# Building an antibody against an acyl carrier protein, one step at a time

The target is the acyl carrier protein from Thermotogota, a small helical protein, and the sequence shown may be only one domain of it: MTKNEVFGQIKKIIVEKFNLEEEEIKLGSSFVEDLGADSLDLVDLVMALEDEFGIKIEENDTDTLKCIEDVVNFIYEKLGGAADEEDVTEDVDEDSDEKVNADELDE

The binder is an antibody Fv, a heavy and a light variable domain, and it starts here: VH: EVKLEESGGGLVQPGGSMKLSCVASGFTSDYAAMNWVRQSPEKGLEWVAEILIGTYSDVTYYAESVKGRFTISSDKSKRSVYLQMNNLRAEDTGIYFCSLRTHGVEYWGQGTLVTVSS VL: QAVVTQESALTTSPGETVTLTCRSSTGAAIKINSVNWVQEKPDHLFTGLIGGTSNRAPGVPARFSGSLIGDKAALTITGAQTDDEAIYFCALIVASYVVFGGGTKLTVL

Computed backbone of the complex, before any changes:
């Protein structure tokens, strides 16, 4: 996904969670200072992001995610890095499957 | 209906310790913010601590006046939230309420009195 | 942290409309952050009335409403009743702390 596509999906989540207009949401918008998120809103947001993008967000990562741009960058890196790593692993896994003879030698 | 019941208050000397309990019933949300709030004639209502329950890792927050002395915790199996109060001071005297916040709705218990006096 | 200010006392009469206000020392915070309203009756009986600035809690009479008026949060009682005589607190809800106002004593004569 491109950063613009990630941002677009994040906007949908923010509009729903904070009952805002799409035009009010900018990359520089701070969740706490600009959007007024309370502690429960932040939990809701993290869970919605994990579900939408199929990722895990650890407590240490949440401390660095202050504005929408921070989240866009974080998700973009998680999805890009994971996809690249899986492609390499799939190539290795296919080669490993072709080496089934190694399992027979272990018997 | 959500119902909150505090207990554990009483008389304690300065420098002493005390543990408050709050039992919640009728609560069905996956997660909530549980708070301790105290009331005194001198200071009115003063927020003390918060715990987010039902999340993967319980997150806690404390008022500056109690950091390092008070610890909020939970026991999900007993539907309970606790406030461990250490190194108590006269200014900690007050009625301690637990409250539960979910989806913008806030519920309050009836309070438990804590008196810190020689 | 922000300081939250309320009227110390207001007087109204049965059937009148009265508005209580809640202001923050960091004026923008009221517009951005959620404000809760809580009623205190004797003996220390607290009832949450409004959450999220304008959302009435279940079972709270429709005469209670929450809104924003300029840079203040407002609790409006439309058609006050004698049973509404109480102390009303507002609370500013932020991610890492909660700040209560000093409370407004409402007298209904």
């Amino acid at each position: 996904m491109t950063k613009n596509e990630v941002f677009g999906q994040i906007k949908k989540i923010i509009v729903e969670k904070f009952n805002l207009e799409e035009e009010e949401i900018k990359l520089g918008s701070s969740f706490v200072e600009d959007l007024g998120a309370d502690s429960l809103d932040l939990v809701d947001l993290v869970m919605a992001l994990e579900d939408e993008f199929g990722i895990k967000i650890e407590e240490n990562d949440t401390d660095t995610l202050k504005c929408i741009e921070d989240v866009v960058n974080f998700i973009y890196e998680k999805l890009g890095g994971a996809a690249d790593e899986e492609d390499v692993t799939e190539d290795v896994d296919e080669d490993s499957d072709e080496k089934v003879n190694a399992d027979e030698l272990d018997e | 209906e959500v119902k909150l019941e505090e207990s554990g208050g009483g008389l304690v000397q300065p420098g002493g310790s005390m543990k408050l309990s709050c039992v919640a019933s009728g609560f069905t949300s996956d997660y909530a913010a549980m708070n301790w709030v105290r009331q005194s004639p001198e200071k009115g209502l003063e927020w003390v601590a918060e715990i987010l329950i039902g999340t993967y890792s319980d997150v806690t927050y404390y008022a500056e006046s109690v950091k390092g002395r008070f610890t909020i915790s939970s026991d999900k199996s007993k539907r309970s939230v606790y406030l461990q109060m250490n190194n108590l001071r006269a200014e900690d005297t007050g009625i301690y309420f637990c409250s539960l916040r979910t989806h913008g709705v806030e519920y309050w218990g009836q309070g438990t009195l804590v008196t810190v006096s020689s | 942290q922000a300081v939250v200010t309320q009227e110390s006392a207001l007087t109204t009469s049965p059937g009148e409309t009265v508005t209580l206000t809640c202001r923050s020392s960091t004026g923008a915070a009221i517009k951005i952050n959620s404000v809760n309203w809580v009623q205190e009756k004797p003996d220390h009986l607290f009832t949450g009335l409004i959450g999220g600035t304008s959302n009435r809690a279940p079972g709270v009479p429709a005469r209670f409403s929450g809104s924003l008026i300029g840079d203040k949060a407002a609790l409006t009682i439309t058609g006050a009743q004698t049973d509404d005589e109480a102390i009303y607190f507002c609370a500013l809800i932020v991610a890492s702390y909660v700040v209560f106002g000093g409370g407004t004593k409402l007298t209904v004569l």

Every structure and every outcome below is computed by a prediction model; nothing has been measured in an assay. Residues are numbered sequentially along each chain.

The site is a patch of helix and loop that mixes greasy residues with acidic ones. Ser39, where acyl carrier proteins typically carry their prosthetic group, sits in the middle. Around it lie the target's Val32, Leu40, Val43 and Met47, which offer nonpolar surface, and Asp38 and Asp44, which offer negative charge.

In the starting model, heavy Tyr31 covers Leu40, Val43, Asp44 and Met47, and also hydrogen-bonds to Asp44. Heavy Glu50 hydrogen-bonds to Ser39, heavy Leu52 and Tyr61 lie against that same serine, and heavy Thr55 touches Val43. Heavy Arg101 forms a salt bridge with Asp38. From the light chain, Ile93 and Ala95 rest on Asp38, and Ala95 also reaches Val32.

Each step below changes the best design so far, and a change is kept only if the prediction improves.

## Heavy tyrosine 31 to serine

What is modeled in this case is heavy tyrosine 31 to serine, in CDR-H1, and it appears to impair binding to the target. The tyrosine combines a broad aromatic face, laid over Leu40, Val43 and Met47, with a hydrogen bond to Asp44. With serine, the model no longer places the interface confidently. Serine is probably too small to cover that nonpolar surface. The tyrosine stays.

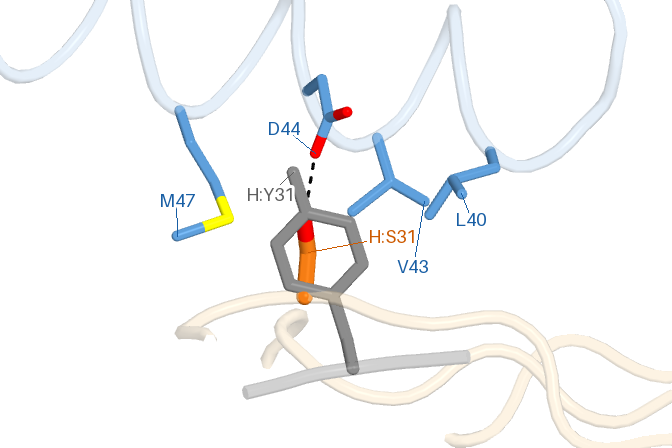
Heavy tyrosine 31 (gray) to serine (orange), beside the target's Leu40, Val43, Asp44 and Met47 (blue). In every panel, a dashed line is a polar contact in that particular model; a bond that most other predictions lack is treated as absent in the text.

## Heavy leucine 52 to proline

Following heavy leucine 52 to proline, in CDR-H2, predicted binding to the target is greatly reduced. Leucine 52 rests against the target's Ser39, and the proline variant yields no trustworthy placement on the target. A likely reason is that proline's ring restricts the backbone, which may disturb the loop. The best design so far keeps its leucine.

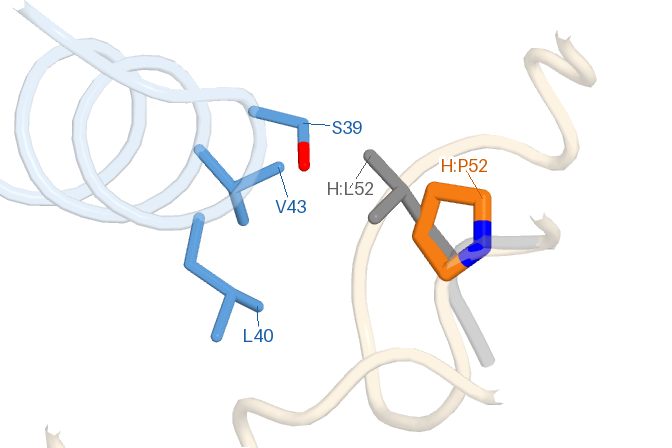
Heavy leucine 52 to proline, laid onto the earlier design's pose, near the target's Ser39, Leu40 and Val43.

## Heavy arginine 101 to glycine

Heavy arginine 101 to glycine, in CDR-H3, is predicted to weaken binding severely. The arginine's positive charge pairs with the negative charge of the target's Asp38. Glycine has no side chain to offer in its place, and the model loses its confidence in how the two proteins meet. Losing that charge pairing is the probable cause. Arginine 101 remains.

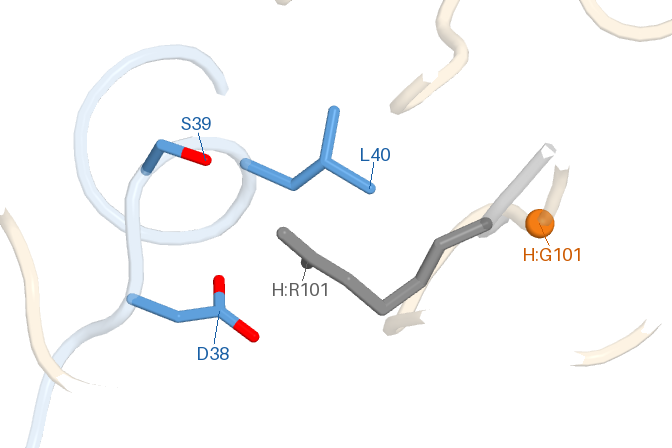
Heavy arginine 101 to glycine, laid onto the earlier design's pose, with the target's Asp38, Ser39 and Leu40.

## Light asparagine 33 to histidine

What is modeled in this case is light asparagine 33 to histidine, in CDR-L1, and it appears to enhance binding to the target. Asparagine only grazes Val32 and Gly36, whereas histidine sits firmly against Val32. Its larger, aromatic ring probably suits that nonpolar neighbor better. The whole pose also shifts, and heavy His103 now rests on Leu40, so the gain may not come from position 33 alone. Histidine 33 is carried forward.

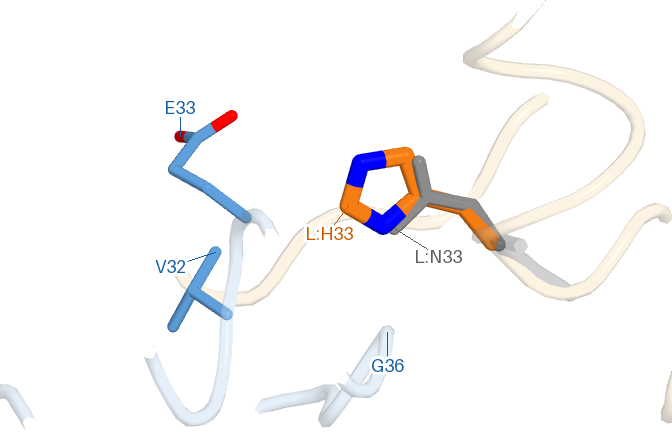
Light asparagine 33 to histidine, with the earlier binder laid onto the new pose, near the target's Val32, Glu33 and Gly36.

## Heavy aspartate 30 to serine, threonine 55 to valine, tyrosine 56 to phenylalanine and serine 57 to leucine

Following these four heavy-chain substitutions, predicted binding to the target is reduced. Position 30 has no steady contact before or after, and valine 55 keeps threonine's place on Val43. Phenylalanine 56 only skims Val46, Lys56 and Glu59. Serine 57 had a hydrogen bond to Glu59; leucine 57 lies against that residue instead.

The pose also moves, bringing the binder's unchanged Asp58 close to the target's Glu59. Repulsion between these two negative charges may contribute, but the step cannot separate the four changes. None is kept.

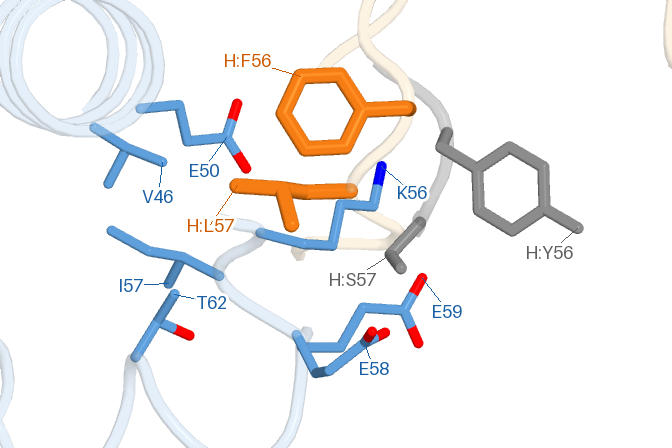
Heavy tyrosine 56 to phenylalanine and serine 57 to leucine, among target residues including Val46, Lys56, Glu58 and Glu59.

## Heavy aspartate 30 to serine

Heavy aspartate 30 to serine, now tried alone, is predicted to have no real effect on binding. Neither side chain holds a steady contact with the target, which probably explains the indifference. It also makes this substitution an unlikely source of the previous step's loss. The best design so far keeps aspartate 30.

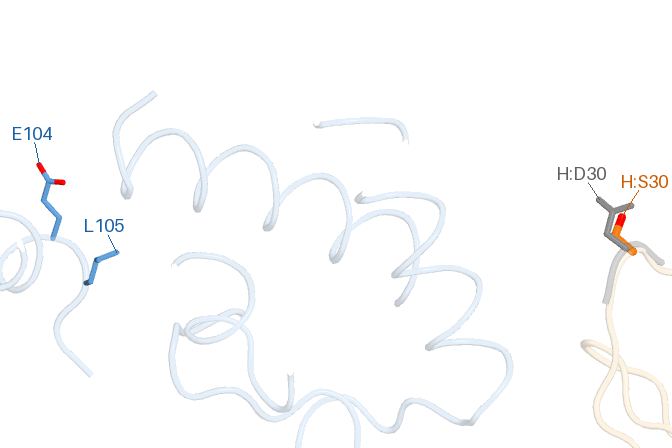
Heavy aspartate 30 to serine, with the target's Glu104 and Leu105 drawn.

## Heavy glycine 54 to glutamine

What is modeled in this case is heavy glycine 54 to glutamine, in CDR-H2, and it appears to leave binding to the target essentially unaffected. Glycine 54 makes no steady contact, while glutamine's longer side chain reaches Val43. The pose shifts, however, and heavy His103 gives up its place on Leu40. One contact gained and another lost may roughly cancel. Glycine 54 stays.

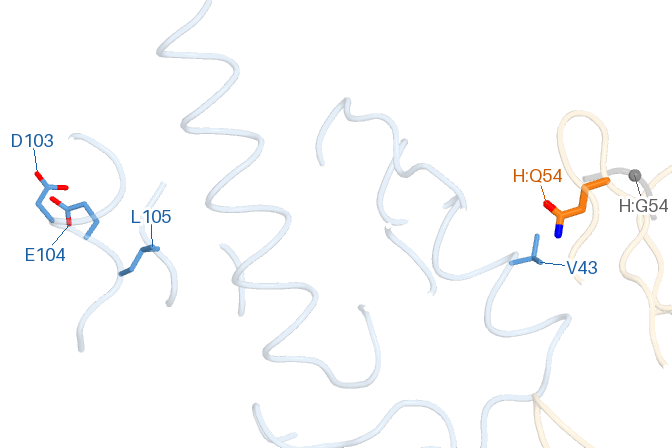
Heavy glycine 54 to glutamine, with the target's Val43, Asp103, Glu104 and Leu105.

## Light alanine 95 to proline

Following light alanine 95 to proline, in CDR-L3, predicted binding to the target is greatly reduced. Alanine 95 is small and nestles against both Val32 and Asp38. With proline there, the model cannot settle on a reliable interface. As at heavy position 52, the stiffer backbone that proline imposes is a plausible reason. Alanine 95 is retained.

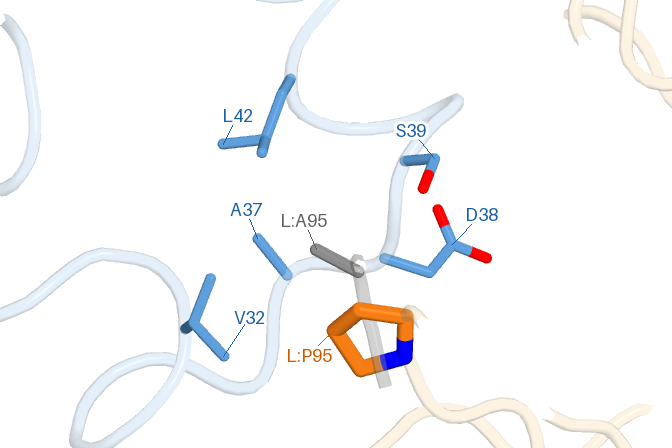
Light alanine 95 to proline, near the target's Val32, Ala37, Asp38, Ser39 and Leu42.

## Heavy glutamate 50 to leucine, isoleucine 53 to methionine, tyrosine 56 to arginine and arginine 101 to asparagine

These four heavy-chain substitutions together are predicted to weaken binding severely. Two of the original residues do clear work: glutamate 50 hydrogen-bonds to Ser39, and arginine 101 pairs with Asp38. Isoleucine 53 and tyrosine 56 have no steady contact. The combined variant has no dependable pose, so its new contacts cannot be read.

Asparagine lacks arginine's charge, and losing arginine 101 was costly by itself, so that change is a suspect. The others are not cleared, and all four are dropped.

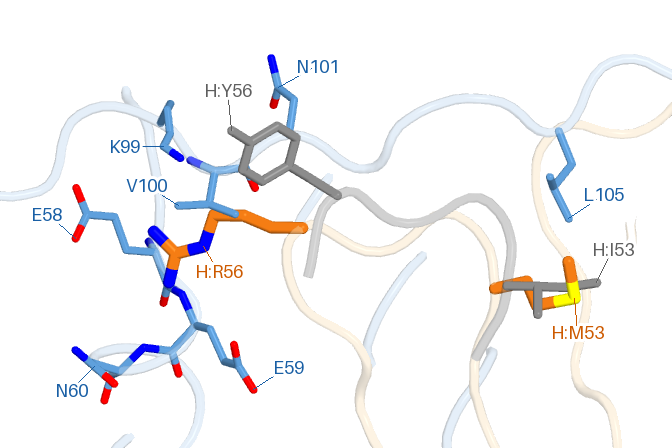
Heavy tyrosine 56 to arginine and isoleucine 53 to methionine, laid onto the earlier design's pose, near target residues including Glu58, Glu59 and Asn60.

## Light valine 94 to histidine

What is modeled in this case is light valine 94 to histidine, in CDR-L3, and it appears to enhance binding to the target. Valine 94 merely brushes Val32 and Asp38. Histidine 94 lies squarely on Val32 and adds a hydrogen bond to Glu33. A side chain that is both aromatic and polar probably suits this spot, where a greasy residue neighbors an acidic one. Histidine 94 joins histidine 33 in the best design so far.

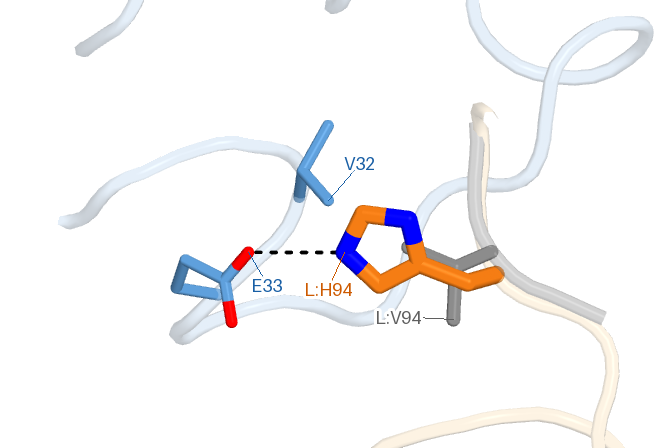
Light valine 94 to histidine, beside the target's Val32 and Glu33.

## Heavy threonine 55 to valine, tyrosine 56 to arginine, serine 57 to leucine and aspartate 58 to phenylalanine

Following these four substitutions in CDR-H2, predicted binding to the target is enhanced. Valine 55 holds the same position on Val43. Tyrosine 56 had no steady partner, but arginine 56 forms salt bridges with the target's Glu50 and Glu58, and its side chain hydrogen-bonds to the backbone of Ile57. Leucine 57 trades serine's hydrogen bond to Glu59 for packing against Glu58 and Glu59. Phenylalanine 58 hydrogen-bonds to Glu59 through its own backbone, and the unchanged heavy Leu52 now reaches Val43 as well.

Placing a positive charge among these glutamates, while removing a negative one from position 58, is a likely help. Still, the four changes arrive together and the credit cannot be divided. All four are carried forward.

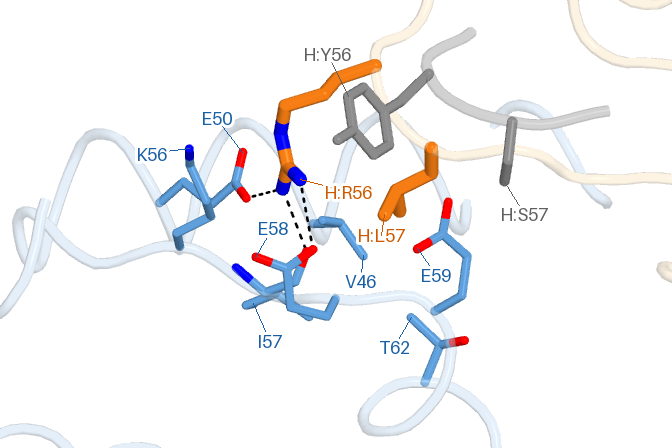
Heavy tyrosine 56 to arginine and serine 57 to leucine, among target residues including Glu50, Ile57, Glu58 and Glu59.

## Heavy leucine 52 to phenylalanine

Heavy leucine 52 to phenylalanine is predicted to weaken binding. Leucine 52 touches Ser39 and Val43; phenylalanine touches both and adds Leu40, while heavy His103 gains packing against Asp44. On contacts alone this should look no worse, so they do not explain the loss. Leucine 52 stays.

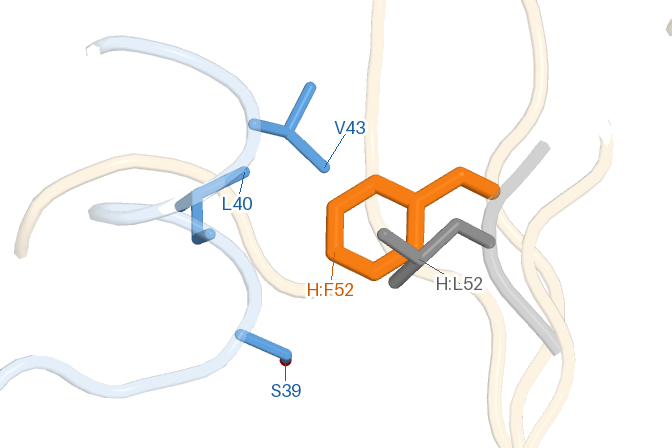
Heavy leucine 52 to phenylalanine, against the target's Ser39, Leu40 and Val43.

## Heavy histidine 103 to phenylalanine

What is modeled in this case is heavy histidine 103 to phenylalanine, in CDR-H3, and it appears to leave binding to the target about the same. Histidine 103 hydrogen-bonds to Asp44. Phenylalanine gives that up but spreads over Leu40, Asp41 and Asp44. The wider packing may make up for the missing hydrogen bond. Histidine 103 remains in the best design so far.

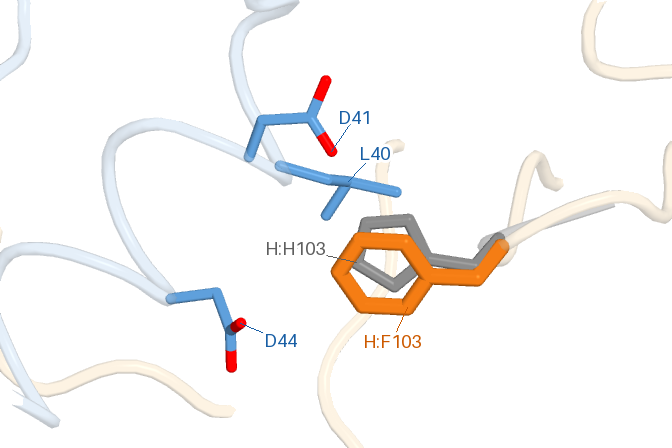
Heavy histidine 103 to phenylalanine, near the target's Leu40, Asp41 and Asp44.

## Heavy valine 55 to serine, leucine 57 to serine and threonine 102 to histidine, with light isoleucine 32 to serine

Following these four substitutions, predicted binding to the target is greatly reduced. Serine 55 loses valine's hold on Val43. Serine 57 stays near Glu59, with a hydrogen bond, but leaves Glu58. Position 102 only grazes Leu40 either way. Light isoleucine 32 had brushed a stretch from Val32 to Gly36, and serine 32 keeps a backbone-to-backbone hydrogen bond with Gly36.

Elsewhere, heavy Arg56 loses its salt bridge with Glu58, heavy Phe58 its backbone hydrogen bond to Glu59, and light His33 its packing on Val32. Smaller, more polar side chains probably cover the nonpolar surface less well, though no single change can be blamed. All four are set aside.

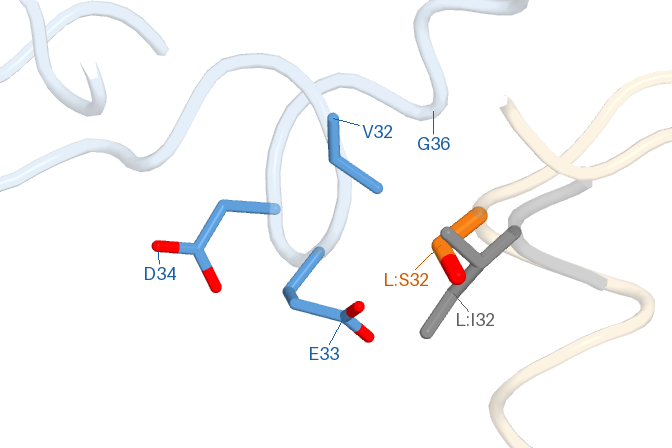
Light isoleucine 32 to serine, along the target's Val32, Glu33, Asp34 and Gly36.

## Heavy alanine 33 to methionine, leucine 52 to phenylalanine and leucine 57 to valine, with light histidine 94 to tyrosine

These four substitutions together are predicted to weaken binding severely. Beforehand, alanine 33 sits on Leu40, leucine 52 on Ser39 and Val43, and leucine 57 on Glu58 and Glu59, while light histidine 94 covers Val32 and hydrogen-bonds to Glu33. Afterward the model offers no pose worth reading in detail. Phenylalanine 52 was unfavorable alone and may contribute, but the size of this drop cannot be assigned to any one change. The best design so far is untouched.

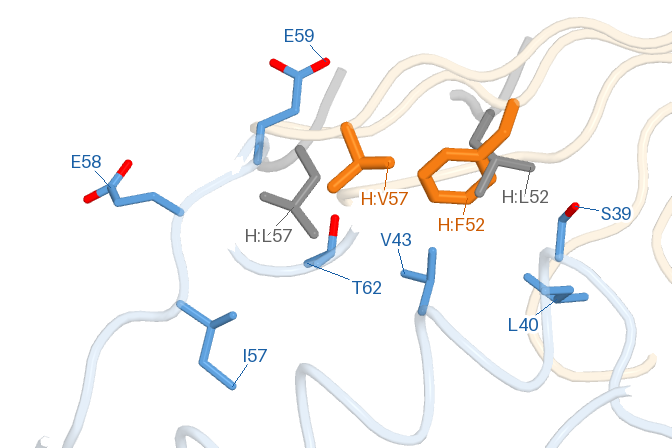
Heavy leucine 57 to valine and leucine 52 to phenylalanine, among target residues including Ser39, Val43, Glu58 and Glu59.

## Heavy serine 29 to leucine

What is modeled in this case is heavy serine 29 to leucine, in CDR-H1, and it appears to leave binding to the target largely unaffected. Neither residue has a steady contact with the target, so the change in size and polarity probably goes unfelt. Serine 29 stays.

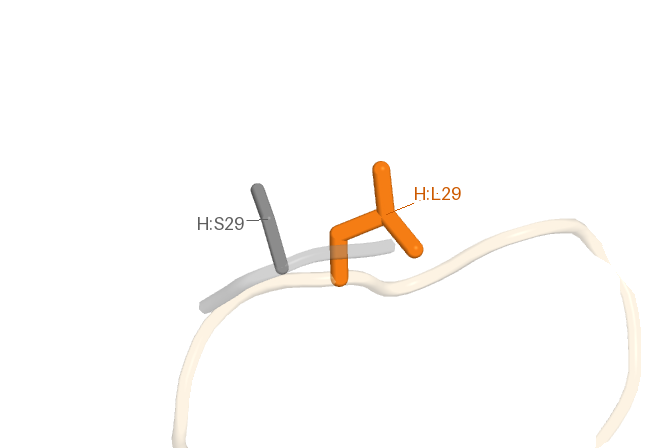
Heavy serine 29 to leucine, with no target residue close enough to be drawn.

## Heavy arginine 56 to leucine, leucine 57 to glutamine and phenylalanine 58 to arginine, with light histidine 94 to phenylalanine

Following these four substitutions, predicted binding to the target is greatly reduced. Leucine 56 has no steady contact where arginine 56 had paired with Glu50 and Glu58. Glutamine 57 keeps Glu59 but not Glu58, and arginine 58 only skims Glu59. Light phenylalanine 94 leaves Val32 and Glu33 for a faint touch on Ala37 and Asp38.

The pose shifts too: heavy Leu52 loses Val43 and light His33 loses Val32, while heavy His103 gains packing on Asp44. Losing arginine 56's charge pairing is a probable contributor, though not an isolated one. None of the four is kept.

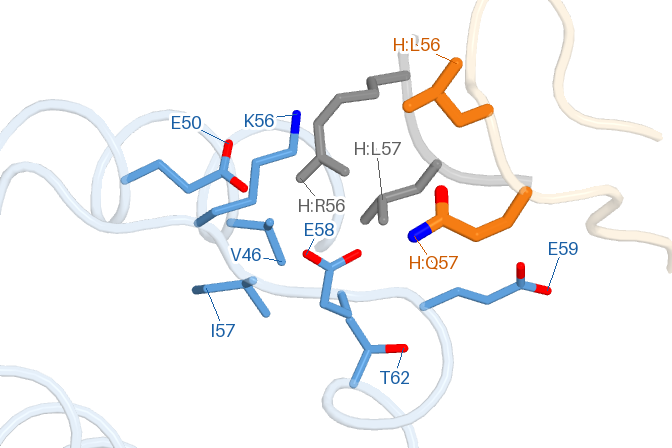
Heavy leucine 57 to glutamine and arginine 56 to leucine, among target residues including Glu50, Ile57, Glu58 and Glu59.

## The best design overall

The best design carries light histidines 33 and 94 and heavy valine 55, arginine 56, leucine 57 and phenylalanine 58. It is predicted to bind far better than the starting design, with a confidently modeled interface: VH: EVKLEESGGGLVQPGGSMKLSCVASGFTSDYAAMNWVRQSPEKGLEWVAEILIGVRLFVTYYAESVKGRFTISSDKSKRSVYLQMNNLRAEDTGIYFCSLRTHGVEYWGQGTLVTVSS VL: QAVVTQESALTTSPGETVTLTCRSSTGAAIKIHSVNWVQEKPDHLFTGLIGGTSNRAPGVPARFSGSLIGDKAALTITGAQTDDEAIYFCALIHASYVVFGGGTKLTVL

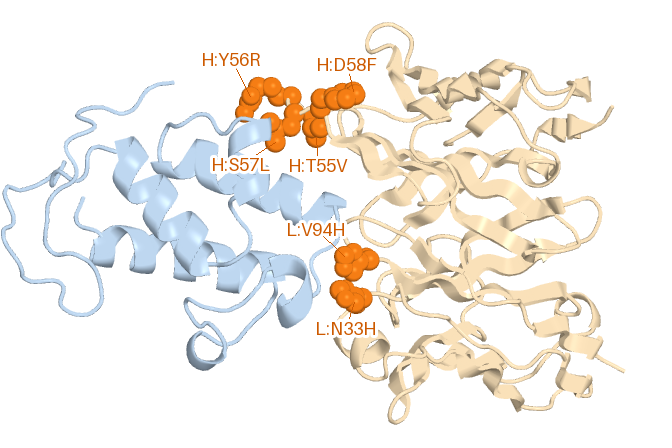
The whole complex, target in pale blue and binder in pale orange, with the side chains that differ from the start as orange spheres.

## What this target wants from a binder

The predictions favor a binder that covers the nonpolar patch and answers the acids around it. At the center, heavy position 31 wants a large aromatic that can also hydrogen-bond, as tyrosine does with Asp44. Heavy position 52 favors leucine: proline and phenylalanine both do worse alone. Heavy position 101 wants arginine's positive charge, near Asp38 and Ser39. Heavy glutamate 50 hydrogen-bonds to Ser39 and seems worth keeping, though it was changed only alongside others.

On the light chain, histidine is favored at positions 33 and 94, where it covers Val32 and, from 94, reaches Glu33. Position 95 favors small alanine over proline.

Along the target's glutamates, the favored set is valine 55, arginine 56, leucine 57 and phenylalanine 58 on the heavy chain. This is a lesson about the group, since none was tested alone. Arginine 56 has the clearest rationale, a positive charge facing negative ones.

The things to avoid are proline in these contact loops, loss of the positive charge at heavy 101, and, more tentatively, negative charge near Glu59. Heavy positions 29, 30 and 54 tolerated the single changes tried, and position 103 accepted phenylalanine for histidine, so they look like less pressing places to seek gains.